Mutations in a minibinder against a Nitratireductor DUF2849 protein

The target was a DUF2849 domain-containing protein from Nitratireductor sp., possibly a single domain of it: MKTITANRLKDGAVVWLTTSGWETSISRAAVLSASDAVDAGLETAARALANREVVEVAAIDVTLDENRQPVPVRLRERIRAFGPTITADPQIAQSLVA

The starting design was an 81-residue minibinder: GFYEAAKILFEFGEILKKNNIKKALKTANEFLSAIKGLGPKSFKSFVKIFDIIEKKYKKSEKQEEIFYNLEYLMTKVLFSQ

Computed backbone of the complex, before any changes:
């Protein structure tokens, strides 16, 4: 299963392609399983890139959690979706928030 | 400028590779300071540098966490105006 993500050009926010456009919450992201649905989503994203609405378009792997919400498979994308992580080492989180 | 910030980011990568976590976090903060004022035009170039550093060695879970959090924070700083 895939979702499509990018960075919004005007403010750099992480955004997710939905049926109604680009939104900042992954919870509203279109979850794309069929290859033609992924291709259609990538075509929409390519138009947004060409129109300078977004940059760094990617289709990423997700799973659904118990509430049918998309969760990225890879740590990089989980941090993009949910923000900086709190580790077992609070010193790391505190240093990076500065 | 860009060149100085890029040097700091590569230094961060080497320090992180040596698993010196405290120094890596200090260098990460120096990087975030050095990119203030550069703006969104530098974003793609720094993403490429993050990719280069990511591929140099397999990272532990803690190293990955620091690395990907820095990439996220870099994005926020570059687009902050």
């Amino acid at each position: 299963m895939k979702t499509i993500t990018a960075n919004r050009l005007k403010d750099g926010a992480v955004v997710w392609l939905t049926t109604s456009g680009w939104e900042t919450s992954i919870s509203r992201a279109a979850v794309l399983s069929a290859s033609d649905a992924v291709d259609a989503g990538l075509e929409t994203a390519a138009r947004a890139l060409a129109n300078r609405e977004v940059v760094e378009v990617a289709a990423i792997d997700v799973t659904l959690d118990e509430n049918r919400q998309p969760v990225p498979v890879r740590l990089r994308e989980r941090i993009r979706a949910f923000g900086p992580t709190i580790t077992a080492d609070p010193q790391i989180a505190q240093s990076l928030v500065a | 400028g860009f060149y100085e910030a890029a040097k700091i980011l590569f230094e961060f990568g080497e320090i992180l590779k040596k698993n010196n976590i405290k120094k890596a976090l200090k260098t990460a903060n120096e990087f975030l300071s050095a990119i203030k004022g550069l703006g969104p035009k530098s974003f793609k170039s720094f993403v490429k540098i993050f990719d280069i550093i990511e591929k140099k060695y397999k990272k532990s879970e803690k190293q990955e966490e620091i690395f990907y959090n820095l990439e996220y924070l870099m994005t926020k700083v570059l687009f902050s105006q």

The site had three neighboring parts. The binder's helix 4 lay along the target's Leu75, Arg76 and Ile79 and the following loop around Pro84 and Thr85. Binder helices 2 and 4 met the target's last helix, which carries Ile92, Ser95 and Leu96. The binder's Phe43 and Phe79 reached a patch made of target Asn7, Leu9, Asp11, Gly12, Val55 and Glu56.

None of these binders was made or assayed, and all structures and binding effects are predictions. Each trial was compared with the baseline, the best design up to that point.

The first trial, K44T, lowered computed binding. Lys44, in binder helix 3, had only grazed target Glu56, and threonine made no steady contact. The binder shifted, bringing its Ile49 and Ile52 against the target's last helix, while its Leu25, Asn29 and Phe43 lost contacts with target Ile92, Ser95 and Val55, respectively. The drop may have reflected this repositioning more than the side chain itself.

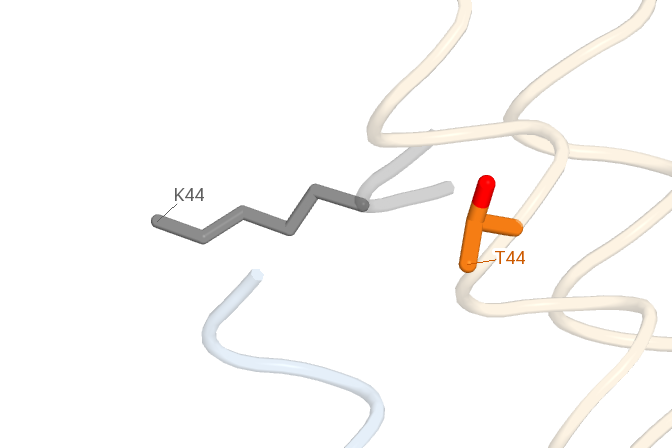
K44T with the old binder laid onto the new pose, the old side chain gray and the new one orange; target residues, blue in the close-ups, are too distant to appear here. Each close-up shows one of several predicted models, with close polar atoms joined by dashes; only those that persist from model to model count as bonds in the text.

Computed binding went up with N19G/L73Y. Binder position 19, in a loop, had no steady target contact as either residue. In helix 4, Leu73 had packed only against target Leu96, whereas tyrosine also reached Pro84 and Ala88 and hydrogen-bonded to the backbone of Ile86 and Ala88. The pose shifted, and the binder's Glu65 came against target Ile86. A ring tipped with a hydroxyl plausibly suited this mix of nonpolar side chains and exposed backbone, although the trial did not separate the two mutations. Both entered the baseline.

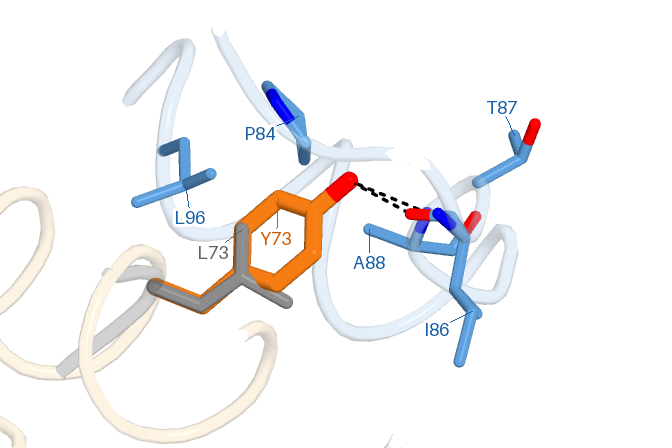
L73Y, with the old binder laid onto the new pose, among target Pro84, Ile86, Ala88 and Leu96.

Y68F/F79M, both in helix 4, brought computed binding down. The binder's Tyr68 had hydrogen-bonded to target Arg74 and packed on Leu75 and Arg76; phenylalanine, lacking the hydroxyl, kept only Arg76. Binder Phe79 had covered target Asp11 and Gly12, but methionine touched Gly12 alone. Either loss could have been responsible.

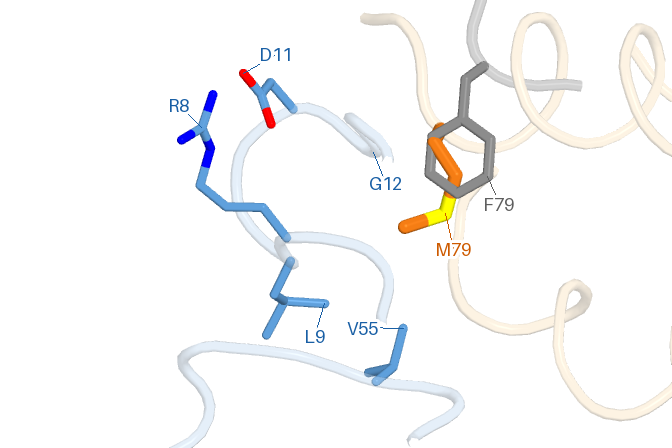
F79M beside target Leu9, Asp11 and Gly12.

With Y68K, computed binding fell sharply. The binder could no longer be placed on the target with confidence, so there were no new contacts to interpret. The tyrosine had sat against target Arg74 and Arg76, and repulsion between those arginines and a positively charged lysine was a reasonable explanation.

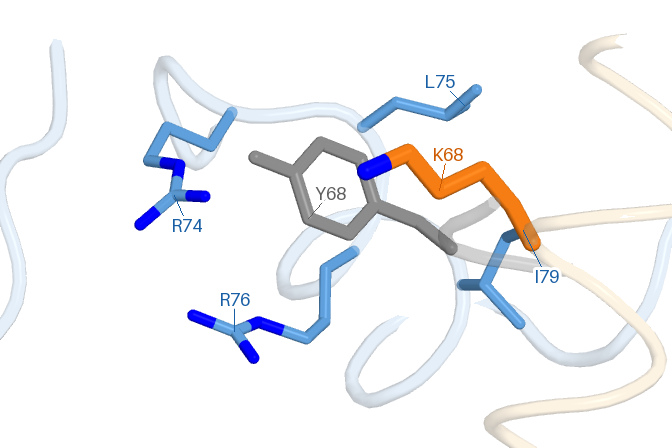
Y68K near target Arg74, Leu75 and Arg76.

K44T was tried again, now alongside Gly19 and Tyr73, and computed binding rose. The lysine had brushed target Glu56, and threonine brushed both Val55 and Glu56, too small a difference to explain the gain. Its opposite effect in the first trial, where the binder moved, suggested a dependence on the surrounding sequence and pose. Thr44 was carried forward.

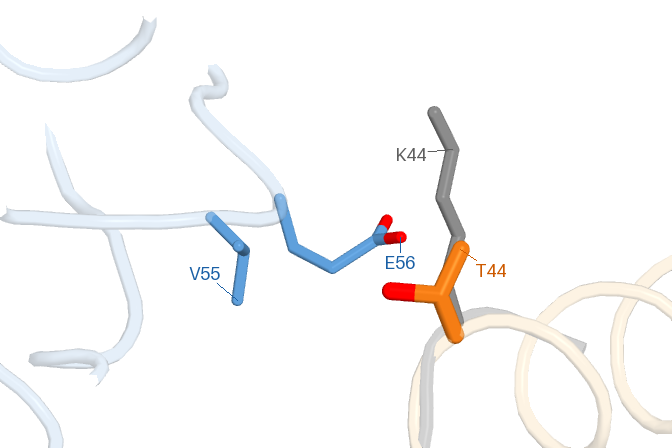
K44T next to target Val55 and Glu56.

Y73N caused a large fall in computed binding. Asparagine packed on target Leu96 and hydrogen-bonded to its backbone, but gave up the tyrosine's contacts with Pro84, Ile86 and Ala88. The binder shifted, and its Glu65 and Ile66 both came off target Ile86. A short polar side chain apparently could not bridge the target's loop and last helix.

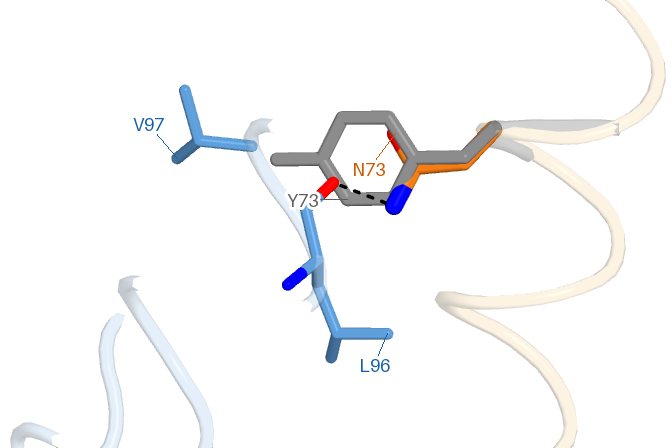
Y73N, with the old binder laid onto the new pose, near target Leu96 and Val97.

Y68D/V77W left computed binding essentially level, and the baseline was retained. Binder Asp68 lost the tyrosine's packing on target Leu75, but stayed against Arg76 and hydrogen-bonded to its backbone. Farther along helix 4, Val77 had touched target Leu96, while tryptophan lay on Ile92 and Ala93 instead. The pair may have offset each other. Still, tolerance of an acid at position 68 fitted the idea that lysine's charge had been the problem there.

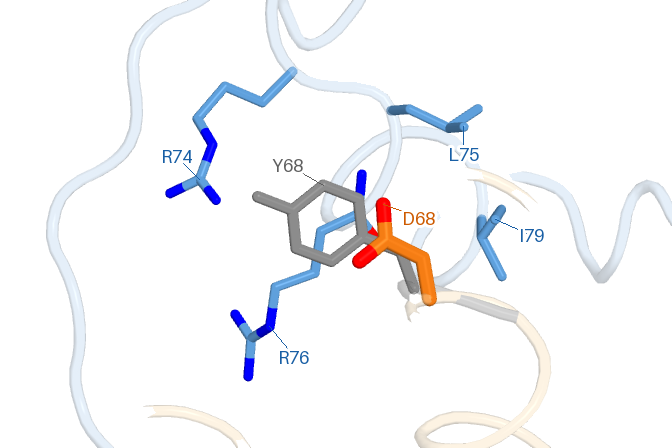
Y68D beside target Arg74, Leu75 and Arg76.

Computed binding declined with F43L/Y72F. In binder helix 3, Phe43 had spanned target Asn7, Val55 and Glu56, and the smaller leucine reached only Glu56. In helix 4, Phe72 packed on target Ile79 and Pro84 just as tyrosine had. The contacts pointed toward position 43, though the cost could not be assigned from this pair.

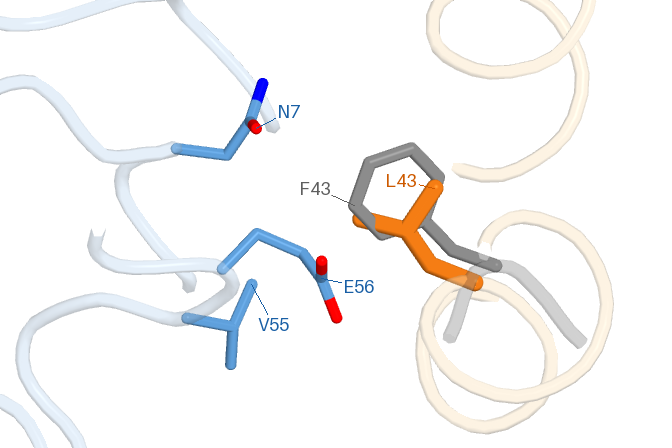
F43L facing target Asn7, Val55 and Glu56.

N69S also reduced computed binding. Asn69, in binder helix 4, had packed along target Pro84, Thr85 and Ile86, hydrogen-bonding to the Thr85 side chain and the backbone of Thr85 and Ile86. Serine kept only the Pro84 packing, and the binder's Tyr73 lost its bond to Ile86 as well. An amide can donate and accept hydrogen bonds at a reach serine lacks, which probably made asparagine a better match for this loop.

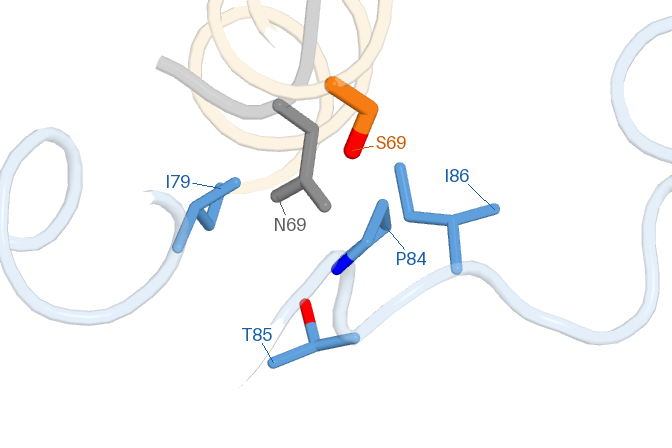
N69S against target Pro84, Thr85 and Ile86.

K36L sent computed binding down steeply. Lys36, in binder helix 2, had only skimmed target Gln91 and Ser95, and leucine had no steady contact. The binder's Tyr72 also came off target Ile79, but these modest changes did not account for so large an effect.

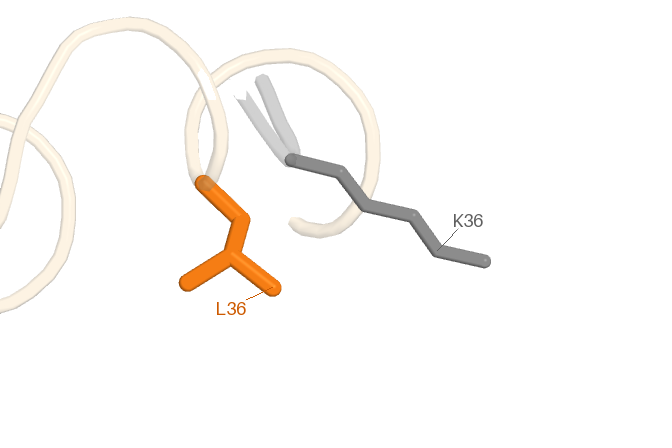
K36L with the old binder laid onto the new pose and no target residue near enough to be drawn.

A large drop in computed binding followed I66L/T75I, both in helix 4. Binder Leu66 packed on target Ile86 as isoleucine had, and binder position 75 lightly touched target Asn7 and Gly12 before and after. The contacts offered no explanation, and neither mutation was tried alone.

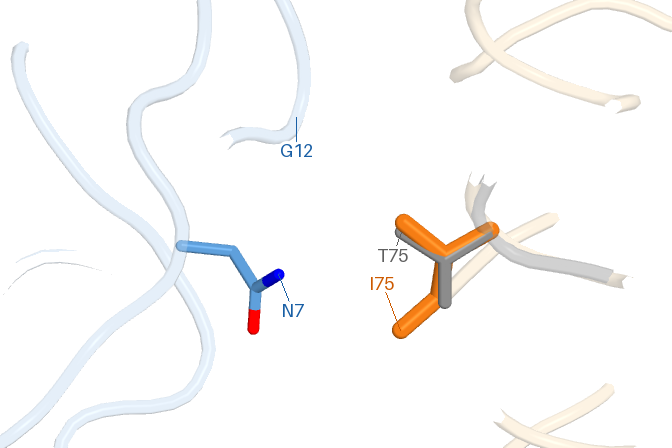
T75I near target Asn7 and Gly12.

Y68W raised computed binding. Tyrosine had packed on target Leu75 and Arg76, whereas tryptophan packed on Arg76 alone. Elsewhere, binder Phe79 gained target Leu9, and binder Tyr73 lost Ala88. The broad, electron-rich indole may have made a better partner for the arginine, an inference consistent with the poor showing of lysine and the tolerance of aspartate. Trp68 joined the baseline.

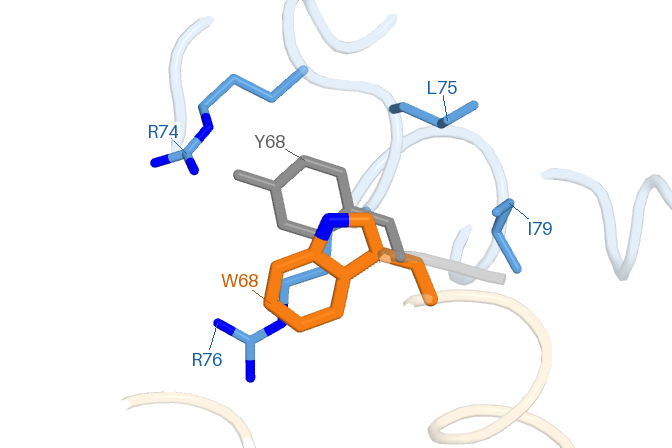
Y68W beside target Leu75 and Arg76.

With F43I, computed binding went down. Like leucine before it, isoleucine held on to target Glu56 but lost Asn7 and Val55, and a new contact between binder Phe79 and target Asn7 did not make up the difference. This single mutation suggested that position 43 needed the reach of the ring as well as its nonpolar character.

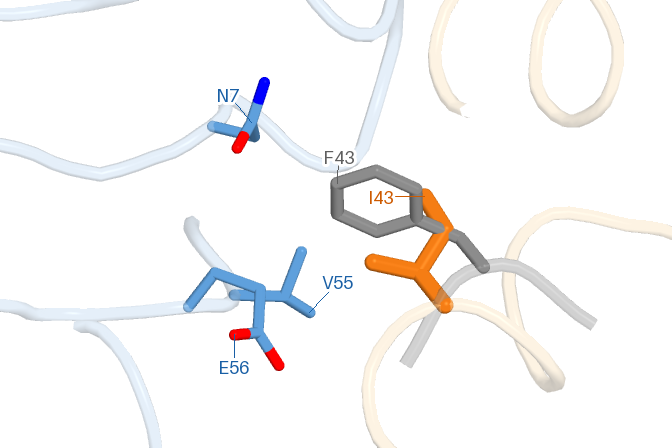
F43I facing target Asn7, Val55 and Glu56.

E65P decreased computed binding. Glu65, in binder helix 4, had hydrogen-bonded to target Thr85 and packed on Thr85 and Ile86. Proline lost all of this and touched target Leu75 instead. Losing the hold on the loop was a likely cause, and proline may also have strained the helix.

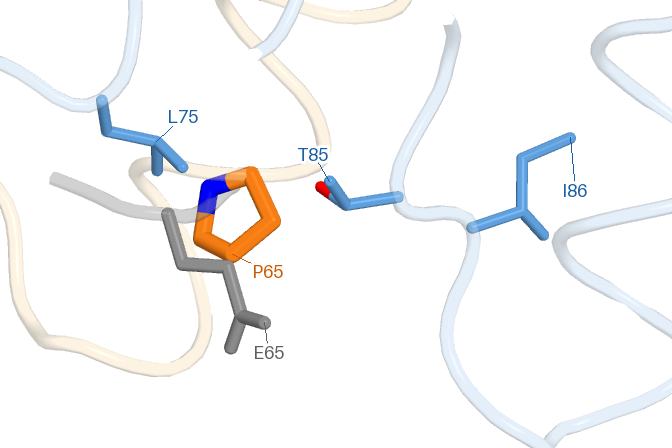
E65P with target Leu75, Thr85 and Ile86.

Computed binding dropped a long way with F79I. Near the end of binder helix 4, the phenylalanine had lain across target Leu9, Asp11 and Gly12, and isoleucine retained only Gly12. Glycine leaves the backbone exposed, a surface that a flat ring probably covered better than a branched side chain could.

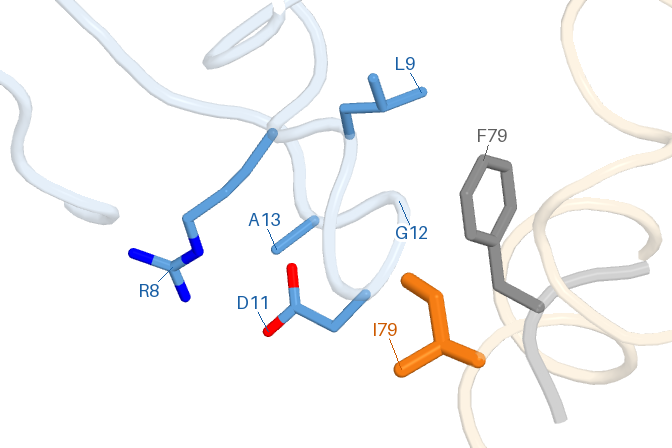
F79I over target Leu9, Asp11 and Gly12.

F79L lowered computed binding too, though less severely. Leucine touched target Asn7 and Gly12 but missed Leu9 and Asp11. Methionine, isoleucine and leucine had thus all lost Asp11, supporting the inference that this patch favored the ring.

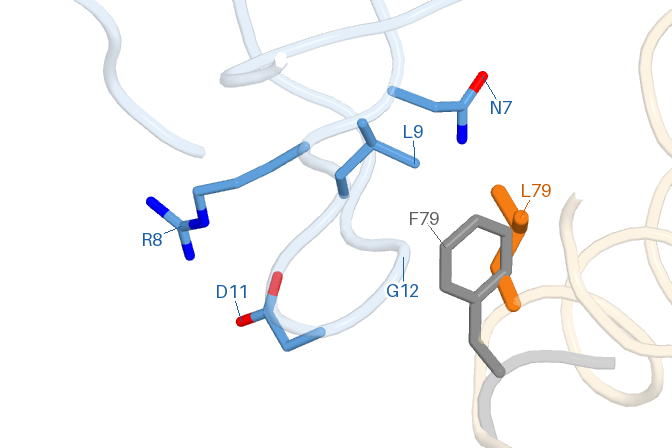
F79L over target Asn7, Leu9, Asp11 and Gly12.

L32V made no appreciable difference to computed binding and was not kept. In binder helix 2, leucine had grazed target Ile92, and valine grazed Leu96 instead. Trading one marginal nonpolar contact for another seemed to matter little.

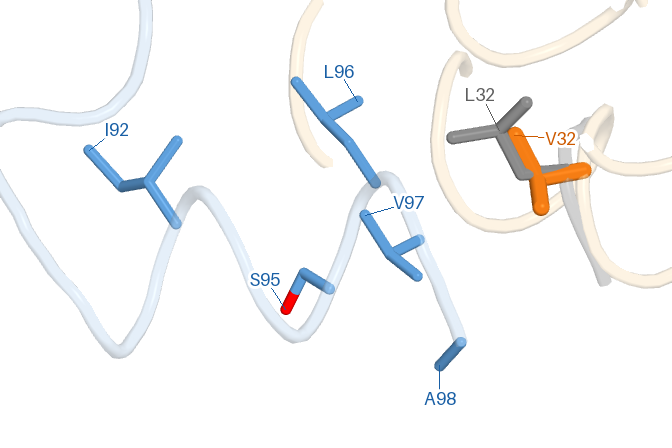
L32V near target Ile92, Ser95 and Leu96.

E65M/N69Y took computed binding down. Binder Met65 left target Thr85 and Ile86 for Asp89. Binder Tyr69 spread across target Ile79, Pro84, Thr87, Ile92, Ala93 and Leu96 and hydrogen-bonded to Thr87, but the asparagine's bonds to Thr85 and Ile86 were gone. The mutations' separate effects were unknown, yet wider packing apparently did not replace those polar contacts, in keeping with N69S and E65P.

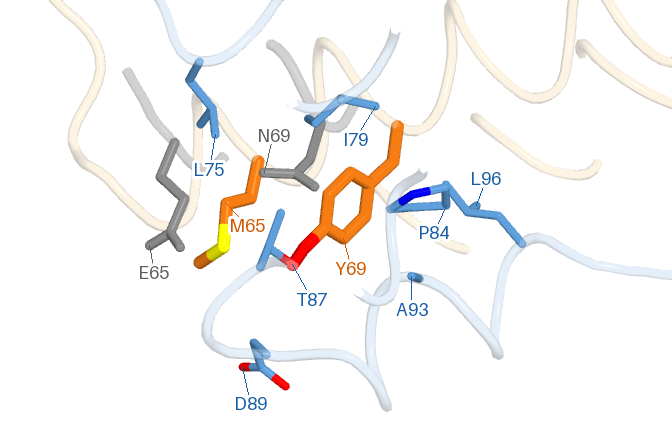
N69Y and E65M with target Leu75, Ile79, Pro84, Thr87, Asp89, Ala93 and Leu96.

Y73L, a return to the starting residue, reduced computed binding. The binder's tyrosine had packed on target Pro84, Ile92 and Leu96 and hydrogen-bonded to the Ile86 backbone; leucine reached only Leu96. Because Gly19 remained, this isolated a benefit of Tyr73 in this background. Leucine cost less than asparagine had, perhaps because it still offered Leu96 a nonpolar partner.

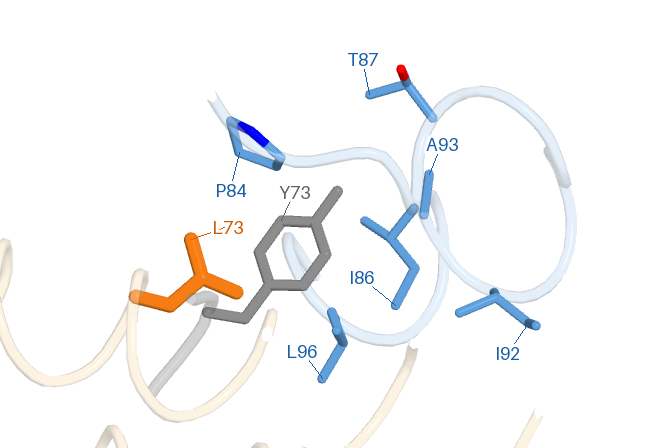
Y73L among target Pro84, Ile86, Ile92 and Leu96.

The best design overall carried N19G/K44T/Y68W/L73Y. Its computed binding was far above that of the starting design, and its interface was predicted with confidence.

Its sequence was: GFYEAAKILFEFGEILKKGNIKKALKTANEFLSAIKGLGPKSFTSFVKIFDIIEKKYKKSEKQEEIFWNLEYYMTKVLFSQ

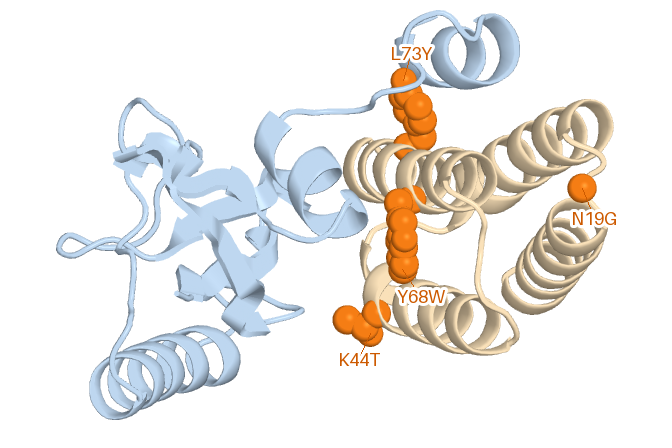
The final complex, with the target pale blue, the binder pale orange and the side chains that differ from the start shown as orange spheres.

The predictions favored a binder whose helix 4 held the target's Pro84 to Ile86 loop through hydrogen bonds. That meant Glu65 at target Thr85, the Asn69 amide at Thr85 and Ile86, and Tyr73 linking the Ile86 backbone to Pro84, Ile92 and Leu96. Beside target Arg76 they favored tryptophan at binder position 68, and the final model also had salt bridges to that arginine from binder Asp51 and Glu71. They preferred phenylalanine at binder position 43, over target Asn7, Val55 and Glu56, and at position 79, over Leu9, Asp11 and Gly12.

The predictions argued against a positive charge at binder position 68, aliphatic replacements for either phenylalanine, smaller residues at 73, and changes at 65 or 69 that gave up the loop hydrogen bonds. They also favored leaving Lys36 and the Ile66/Thr75 pair alone, for reasons the contacts did not reveal. Thr44 helped computed binding in only one of two backgrounds, and Gly19 was never assessed on its own.